Researcher: The target is ribosomal silencing factor RsfS from Clostridia.

Target sequence: MESNQNLAEEIGRLIDSKKGDDIVILDLRGISSVADYFVIASGNSDRQVVAIADHVEDELAKHGIYSKYKDGMKTGRWVVIDYHDILVHIFHKEERDYYNLERLWNDAKKIVLTVDSKGSIHYN

Starting minibinder sequence: SKEIKEMLRRLLVKEFIKTTREIGKAIREIEEKTGDEEAVEIVEKIAKEARKAFSEIAEEIEKL

Computed backbone of the complex, before any changes:
């Protein structure tokens, strides 16, 4: 069983497969006990945000991984999916600029994810 | 029990998200209405204290 970092990375890959943008992992270990990681990404429309969230949940459910809590699906402006040690944040891009969640957590290590054409994850 | 722990964790996460949304709204409103940097700094201090409190409560729930 891999670390929660591996799960956060897999979530990033799933988001990318649905054309999610600006995928970032924040490492909260040693900073907060609410979660180990945030996975933060953007969609270009409320419908894409919902589609990304559904895709993440559907694919992880195939592997027996189920969310504990989910919020924001009605509007598709800011969806949160709670995987206990990982909180997934999928924003409409306008909402992401508005809330600036990363500013509030600027003391966390930030990992910008890039997924290549083979689905392999690369860090910047 | 495990069910109570999970219920409390969901309540905590729900309140954490709600608080984070309200903080973001407050910062944006201040910036748009006045640009008062000192007021923004106070809201950011509130955010940091809230973050600490949620973390401490998460630890208490985990010990159940």
């Amino acid at each position: 069983m891999e670390s929660n970092q591996n799960l956060a990375e897999e979530i990033g890959r799933l988001i990318d497969s649905k054309k999610g943008d600006d995928i970032v992992i924040l490492d909260l270990r040693g900073i907060s006990s609410v979660a180990d990681y945030f996975v933060i990404a953007s969609g270009n429309s409320d419908r894409q945000v919902v589609a990304i969230a559904d895709h993440v949940e559907d694919e992880l459910a195939k592997h027996g991984i189920y969310s504990k809590y989910k919020d924001g699906m009605k509007t598709g402006r800011w969806v949160v999916i709670d995987y206990h040690d990982i909180l997934v944040h999928i924003f409409h891009k306008e909402e992401r600029d508005y809330y600036n969640l990363e500013r509030l957590w600027n003391d966390a290590k930030k990992i910008v994810l890039t997924v290549d054409s083979k689905g392999s994850i690369h860090y910047n | 029990s495990k069910e109570i722990k999970e219920m409390l964790r969901r309540l905590l996460v729900k309140e954490f998200i709600k608080t984070t949304r309200e903080i973001g709204k407050a910062i944006r409103e201040i910036e748009e209405k006045t640009g008062d940097e000192e007021a923004v700094e106070i809201v950011e201090k509130i955010a940091k204290e809230a973050r600490k409190a949620f973390s401490e409560i998460a630890e208490e729930i985990e010990k159940l």

Modeller: All the structures and outcomes here are computed predictions, not measurements.

Researcher: The first trial puts lysine in place of the binder's Val13, which rests against target Asp82 from helix 1. Upgrade or downgrade?

Modeller: A predicted downgrade. Lys13 pairs with target Asp82 and reaches Val34, His84 and Leu87, but binder Arg9 loses its own salt bridge to Asp82. The positive side chains probably compete.

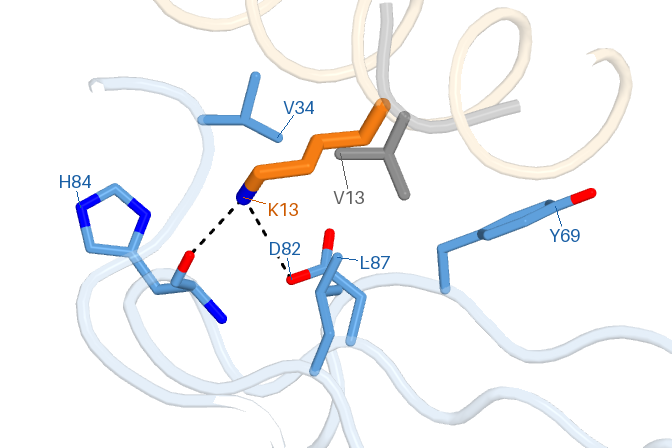
Lysine (orange) in place of Val13 (gray), with target residues in blue, including Asp82 and His84. These views use one predicted model apiece and draw its polar contacts as dashes; some don't hold up in repeat predictions, and the text doesn't count them.

Researcher: What is expected from tyrosine in place of both Arg9 and Lys25 in helix 1? Arg9 engages target Val34, Asp82 and His84, while Lys25 only grazes Tyr98 and Tyr99.

Modeller: Probably diminished binding. Tyr9 keeps only the hydrogen bond to target Val34's backbone, and Tyr25 brushes Glu95. Losing Asp82 and His84 may be the cost, though the swaps aren't separated.

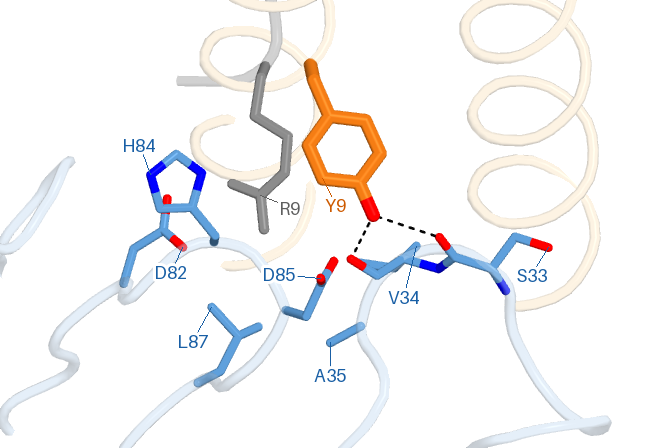
Tyrosine in place of Arg9, near target Val34, Asp82 and His84.

Researcher: Binder Glu31 pairs with target Arg103, and Arg51, in helix 2, meets target Trp105 and Asp107. Claim: leucine in place of Glu31 with methionine in place of Arg51 binds better. Agree?

Modeller: Disagree; it is predicted to bind worse. Leu31 has no stable partner, and Met51 keeps only Trp105. Neither uncharged side chain can form a salt bridge, and either loss could matter.

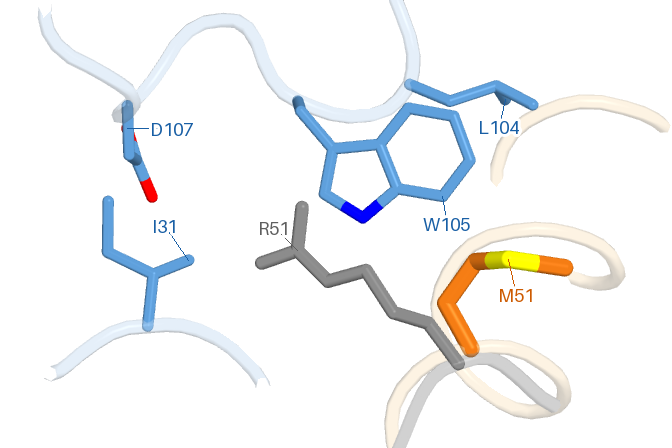
Methionine in place of Arg51, near target Trp105 and Asp107.

Researcher: In helix 1, Arg21 contacts target Asp71, Trp78 and Tyr99, and Ile23 touches Leu104. With leucine in place of Arg21 and tyrosine in place of Ile23, is binding more or less avid?

Modeller: Less avid, as modelled. Leu21 still lies against both rings but loses the Asp71 salt bridge and a hydrogen bond to Trp78's backbone. Tyr23 finds no lasting contact, so both swaps may contribute.

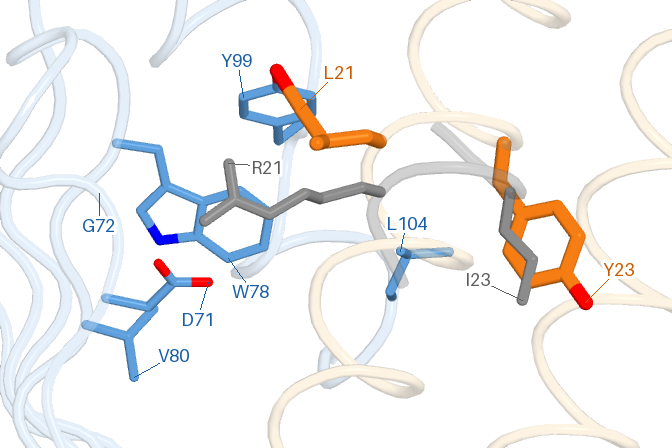
Leucine in place of Arg21 and tyrosine in place of Ile23, near target Asp71, Trp78, Tyr99 and Leu104.

Researcher: What is the net effect of lysine in place of Glu59, a helix 2 residue hydrogen-bonded to target Ser33?

Modeller: No net effect is predicted, so the working design remains the starting sequence. Lys59 touches Ser33 without the hydrogen bond, suggesting that bond is worth little.

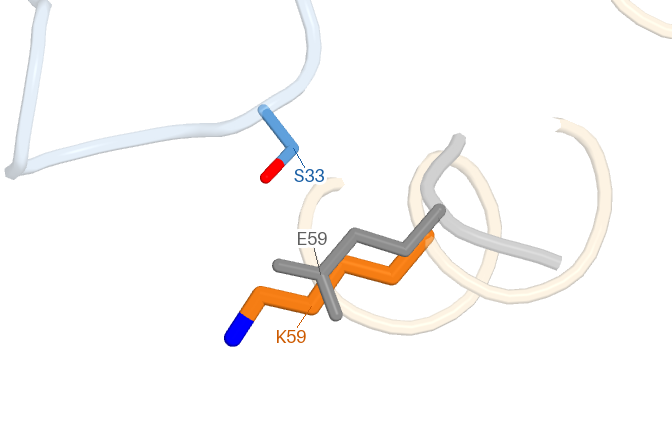
Lysine in place of Glu59, beside target Ser33.

Researcher: Glu44 in helix 2 forms a salt bridge with target Arg103. How does aspartate in place of Glu44 affect recognition?

Modeller: Predicted recognition improves, and Asp44 enters the working design. The shorter side chain keeps the bridge. Elsewhere, binder Glu62 gains a hydrogen bond to target His84, and binder Phe16 loses touch with target Val34. These contacts don't clearly explain the gain.

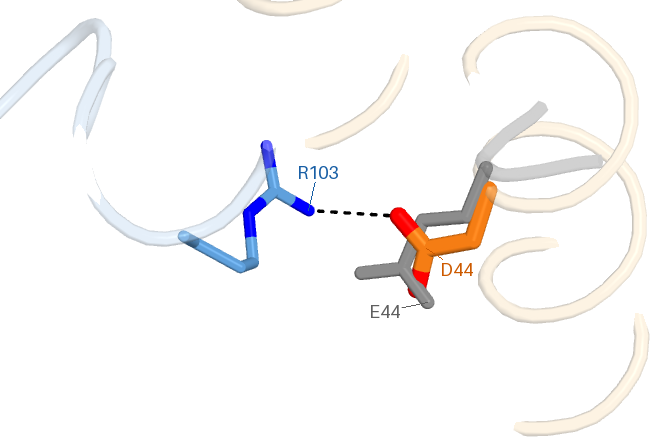
Aspartate in place of Glu44, beside target Arg103.

Researcher: Is lysine in place of Glu37, a helix 2 residue with no stable target contact, an upgrade or a downgrade?

Modeller: Neither; the prediction is a sideways move, and the swap is set aside. Lys37 also stays off the target, which probably makes the charge reversal tolerable.

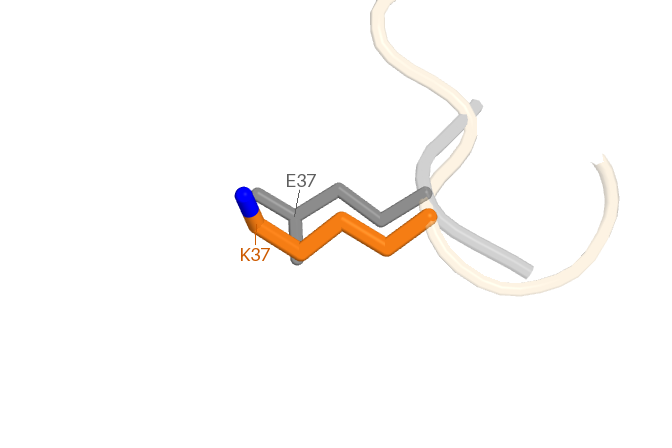
Lysine in place of Glu37, with no target residue close enough to show.

Researcher: Binder Val13 now lies against target Tyr69 and Asp82. What is the expected outcome of arginine in place of Val13?

Modeller: Probably greatly diminished binding. Arg13 pairs with Asp82 and bonds to the backbone of target Val34 and His84, while binder Arg9 loses those very interactions. As with lysine, a long positive side chain seems to displace its neighbour.

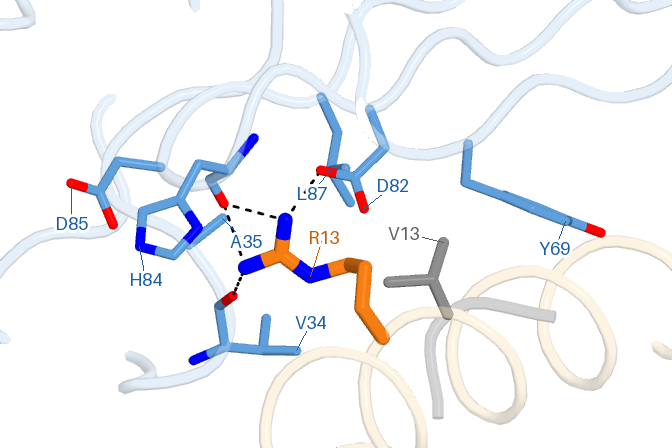
Arginine in place of Val13, near target Val34, Asp82 and His84.

Researcher: Arg28 in helix 1 bonds to the backbone of target Asp97 and Tyr98 and leans on Tyr98. Claim: glutamine in place of Arg28 makes a better binder. Agree?

Modeller: Disagree; it is predicted to be about equal, so Arg28 stays. Gln28 keeps both interactions with Tyr98, suggesting that the charge and the Asp97 bond are dispensable.

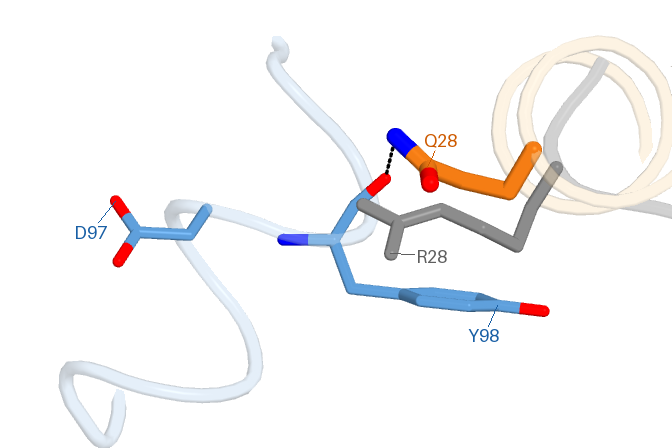
Glutamine in place of Arg28, beside target Asp97 and Tyr98.

Researcher: Take glutamine in place of Arg28 again, plus methionine in place of Arg51, which now contacts target Leu104, Trp105 and Asp107. More or less avid?

Modeller: Less avid, by the prediction. Gln28 merely touches target Tyr98. Met51 rests on Leu104, without arginine's backbone hydrogen bond, Trp105 contact or Asp107 salt bridge. Since glutamine alone is neutral, methionine is the likely cause.

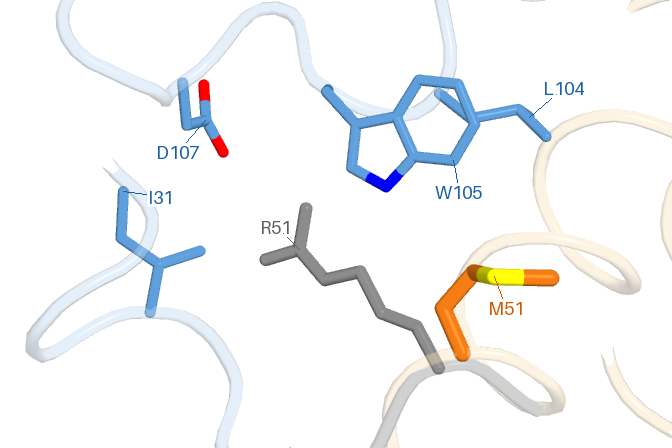
Methionine in place of Arg51, near target Leu104, Trp105 and Asp107.

Researcher: Ala58 in helix 2 sits against target Ser33 and Val34. What is the net effect of leucine in place of Ala58?

Modeller: A large net loss in predicted binding. Leu58 touches the same residues, but binder Phe16, Arg28 and Ser55 lose contacts with target Leu87, Asp97 and Ser32, respectively. Extra bulk against this loop may shift the whole binder.

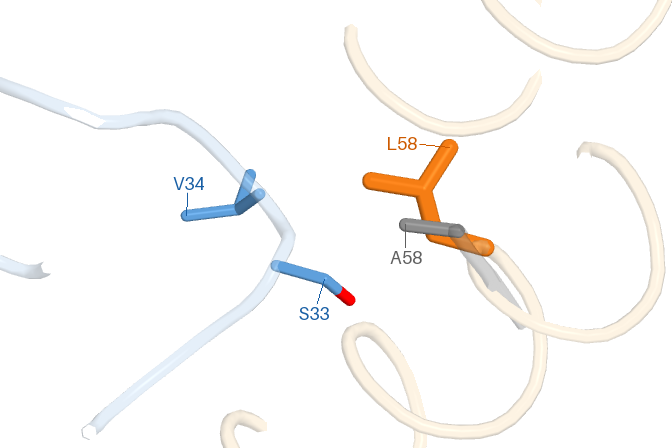
Leucine in place of Ala58, beside target Ser33 and Val34.

Researcher: Help me understand how glycine in place of Arg28, the partner of target Asp97 and Tyr98, affects recognition.

Modeller: Modelled recognition suffers. Gly28 hardly reaches Tyr98, which both arginine and glutamine lie against, so that contact probably matters. Glycine may also loosen the helix.

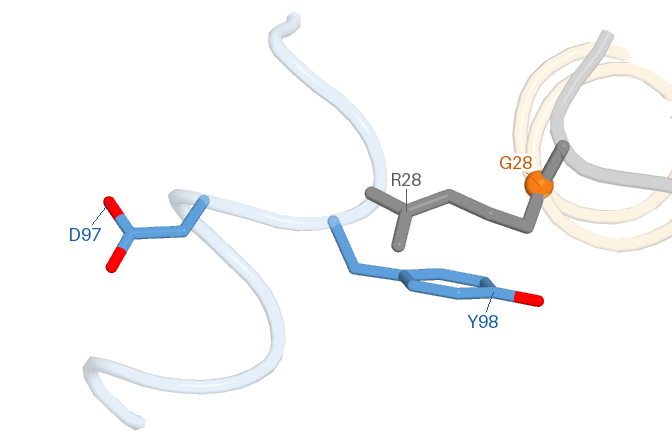
Glycine in place of Arg28, near target Asp97 and Tyr98.

Researcher: Is glutamine in place of Glu59, which hydrogen-bonds to target Ser33, an upgrade or a downgrade?

Modeller: Neither is predicted, and Glu59 stays. Gln59 preserves the bond and the contact, so this position appears not to need a negative charge.

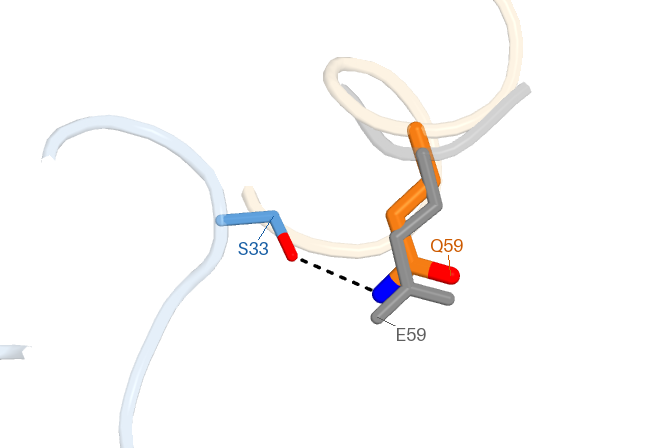
Glutamine in place of Glu59, beside target Ser33.

Researcher: Gly24 in helix 1 only skims target Tyr98 and Tyr99. What is expected from leucine in place of Gly24?

Modeller: Probably improved binding, and Leu24 joins the working design. It nestles among target Trp78, Tyr99, Leu101, Arg103 and Leu104. Filling this largely hydrophobic space seems to outweigh the contacts lost by binder Thr20, Arg21 and Arg28. Leucine also suits a helix better than glycine.

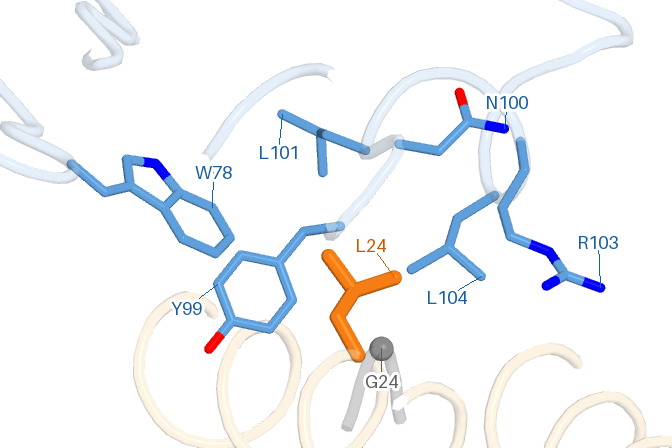
Leucine in place of Gly24, among target Trp78, Tyr99, Leu101, Arg103 and Leu104.

Researcher: Binder Arg51 still engages target Leu104, Trp105 and Asp107. Claim: alanine in place of Arg51 beats the working design. Agree?

Modeller: Disagree; it is predicted to bind far worse. Ala51 scarcely reaches Trp105, and the salt bridge and backbone hydrogen bond vanish. Arginine probably contributes through both its long stem and its charged tip.

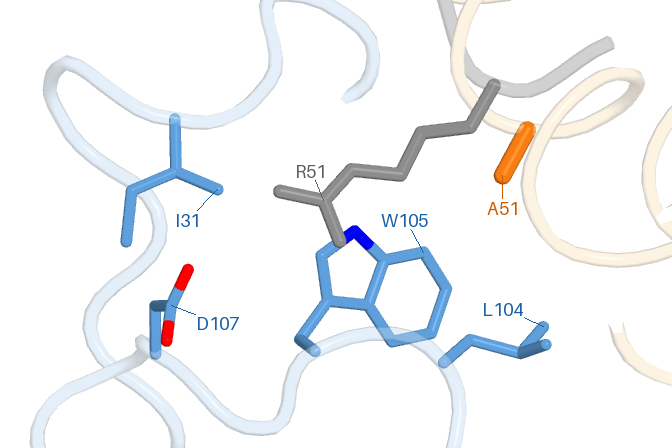
Alanine in place of Arg51, near target Leu104, Trp105 and Asp107.

Researcher: Lys14 in helix 1 touches target Tyr69, and binder Asp44 pairs with target Arg103. With alanine in place of both Lys14 and Asp44, is binding more or less avid?

Modeller: Apparently neither; computed binding looks unchanged, and neither swap is kept. Ala14 still touches Tyr69, while Ala44 loses the salt bridge. That bridge may be inessential, unless the swaps offset each other.

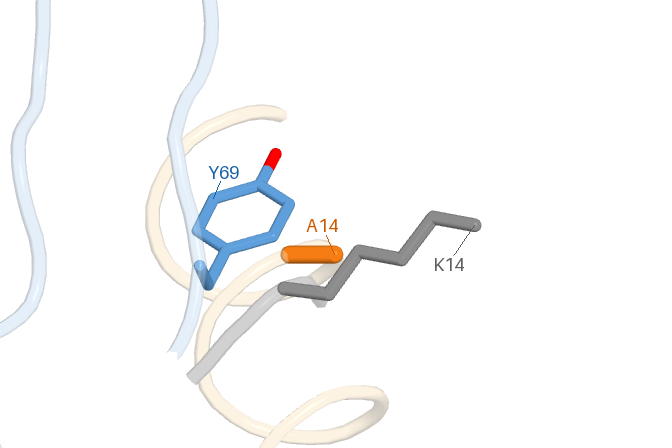
Alanine in place of Lys14, beside target Tyr69.

Researcher: What is the net effect of histidine in place of Arg9 with lysine in place of Glu37? Arg9 pairs with target Asp82 and bonds to the backbone of Val34 and His84, while Glu37 has no regular partner.

Modeller: A predicted net gain, and both enter the working design. His9 hydrogen-bonds to Asp82 and lies against it and His84, while Lys37 remains off the target. Lysine alone is neutral in the earlier trial, so histidine is the likelier contributor, perhaps because its compact polar ring fits well here.

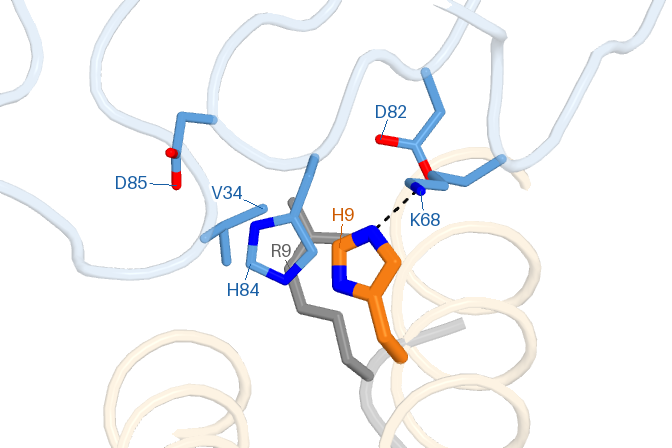
Histidine in place of Arg9, near target Val34, Asp82 and His84.

Researcher: How does recognition respond to leucine in place of Ile27 with valine in place of Arg51? Ile27, in helix 1, touches target Arg103, and Arg51 holds target Leu104, Trp105 and Asp107.

Modeller: Recognition is predicted to suffer. Leu27 still touches Arg103, but Val51 keeps only Trp105, and binder Asp44 loses its salt bridge. Removing arginine is a plausible cause, though leucine's part isn't isolated.

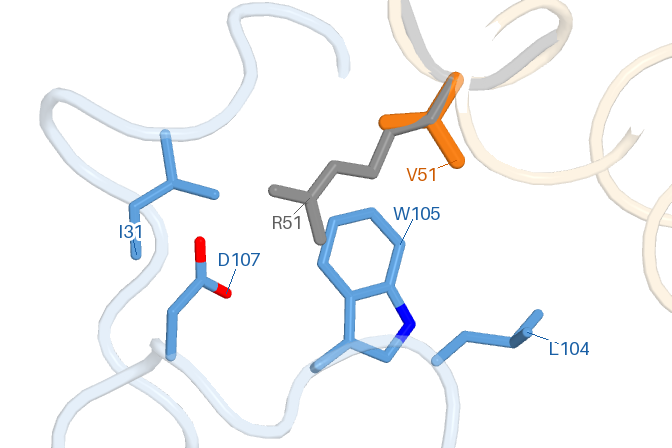
Valine in place of Arg51, near target Leu104, Trp105 and Asp107.

Researcher: Consider phenylalanine in place of Arg51, which has those same partners, and aspartate in place of Ser55, which touches target Ser32 and bonds to Ser33's backbone from helix 2. Upgrade or downgrade?

Modeller: A predicted downgrade. Asp55 keeps serine's contacts, and Phe51 lies against target Leu104 and Trp105 without the hydrogen bond or salt bridge. Hydrophobic contact seems a poor substitute for those, although aspartate could also contribute.

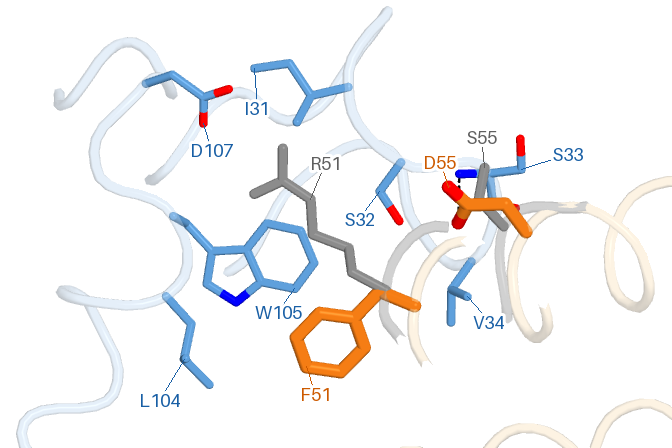
Aspartate in place of Ser55 and phenylalanine in place of Arg51, near target Ser32, Ser33, Trp105 and Asp107.

Researcher: Which design comes out best overall?

Modeller: The one with histidine in place of Arg9, leucine in place of Gly24, lysine in place of Glu37 and aspartate in place of Glu44. It is predicted to bind far better than the start, with a confidently modelled interface.

Final sequence: SKEIKEMLHRLLVKEFIKTTREILKAIREIEEKTGDKEAVEIVDKIAKEARKAFSEIAEEIEKL

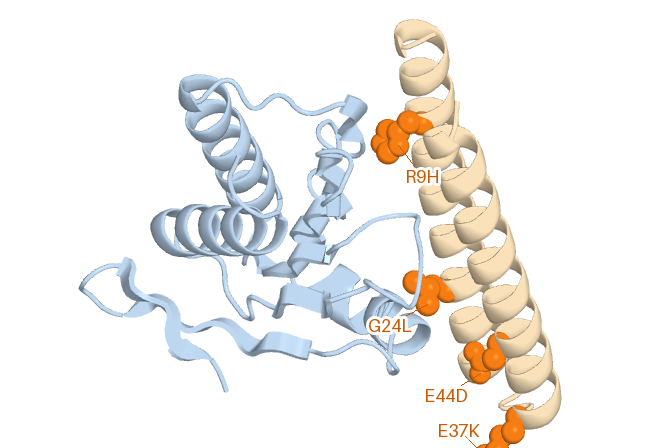
The final complex, with the target pale blue, the binder pale orange and the changed side chains as orange spheres.

Researcher: What does this target want from a binder?

Modeller: The predictions favor a hydrophobic face on helix 1. Binder Phe16 meets target Val34, Phe38, Leu87 and Trp105, binder Ile17 and Ile23 meet target Val80 and Leu104, and binder Leu24 fills the space by target Tyr99 and Leu101.

Around that face, they favor histidine at binder position 9 for target Asp82 and His84, arginine or glutamine at 28 for target Tyr98, and especially arginine at 51 for target Trp105 and Asp107. Binder Arg21 and Glu31 look worth keeping for their salt bridges, though that evidence comes from paired swaps. Aspartate is preferred to glutamate at 44, while 37 and 59 tolerate changes of charge.

They disfavor long positive side chains at binder position 13, glycine at 28, bulk at 58 and every variant tried without Arg51. Added size is favored where it fills open space, as at 24, and disfavored where a small residue already seems to fit, as with Val13 and Ala58.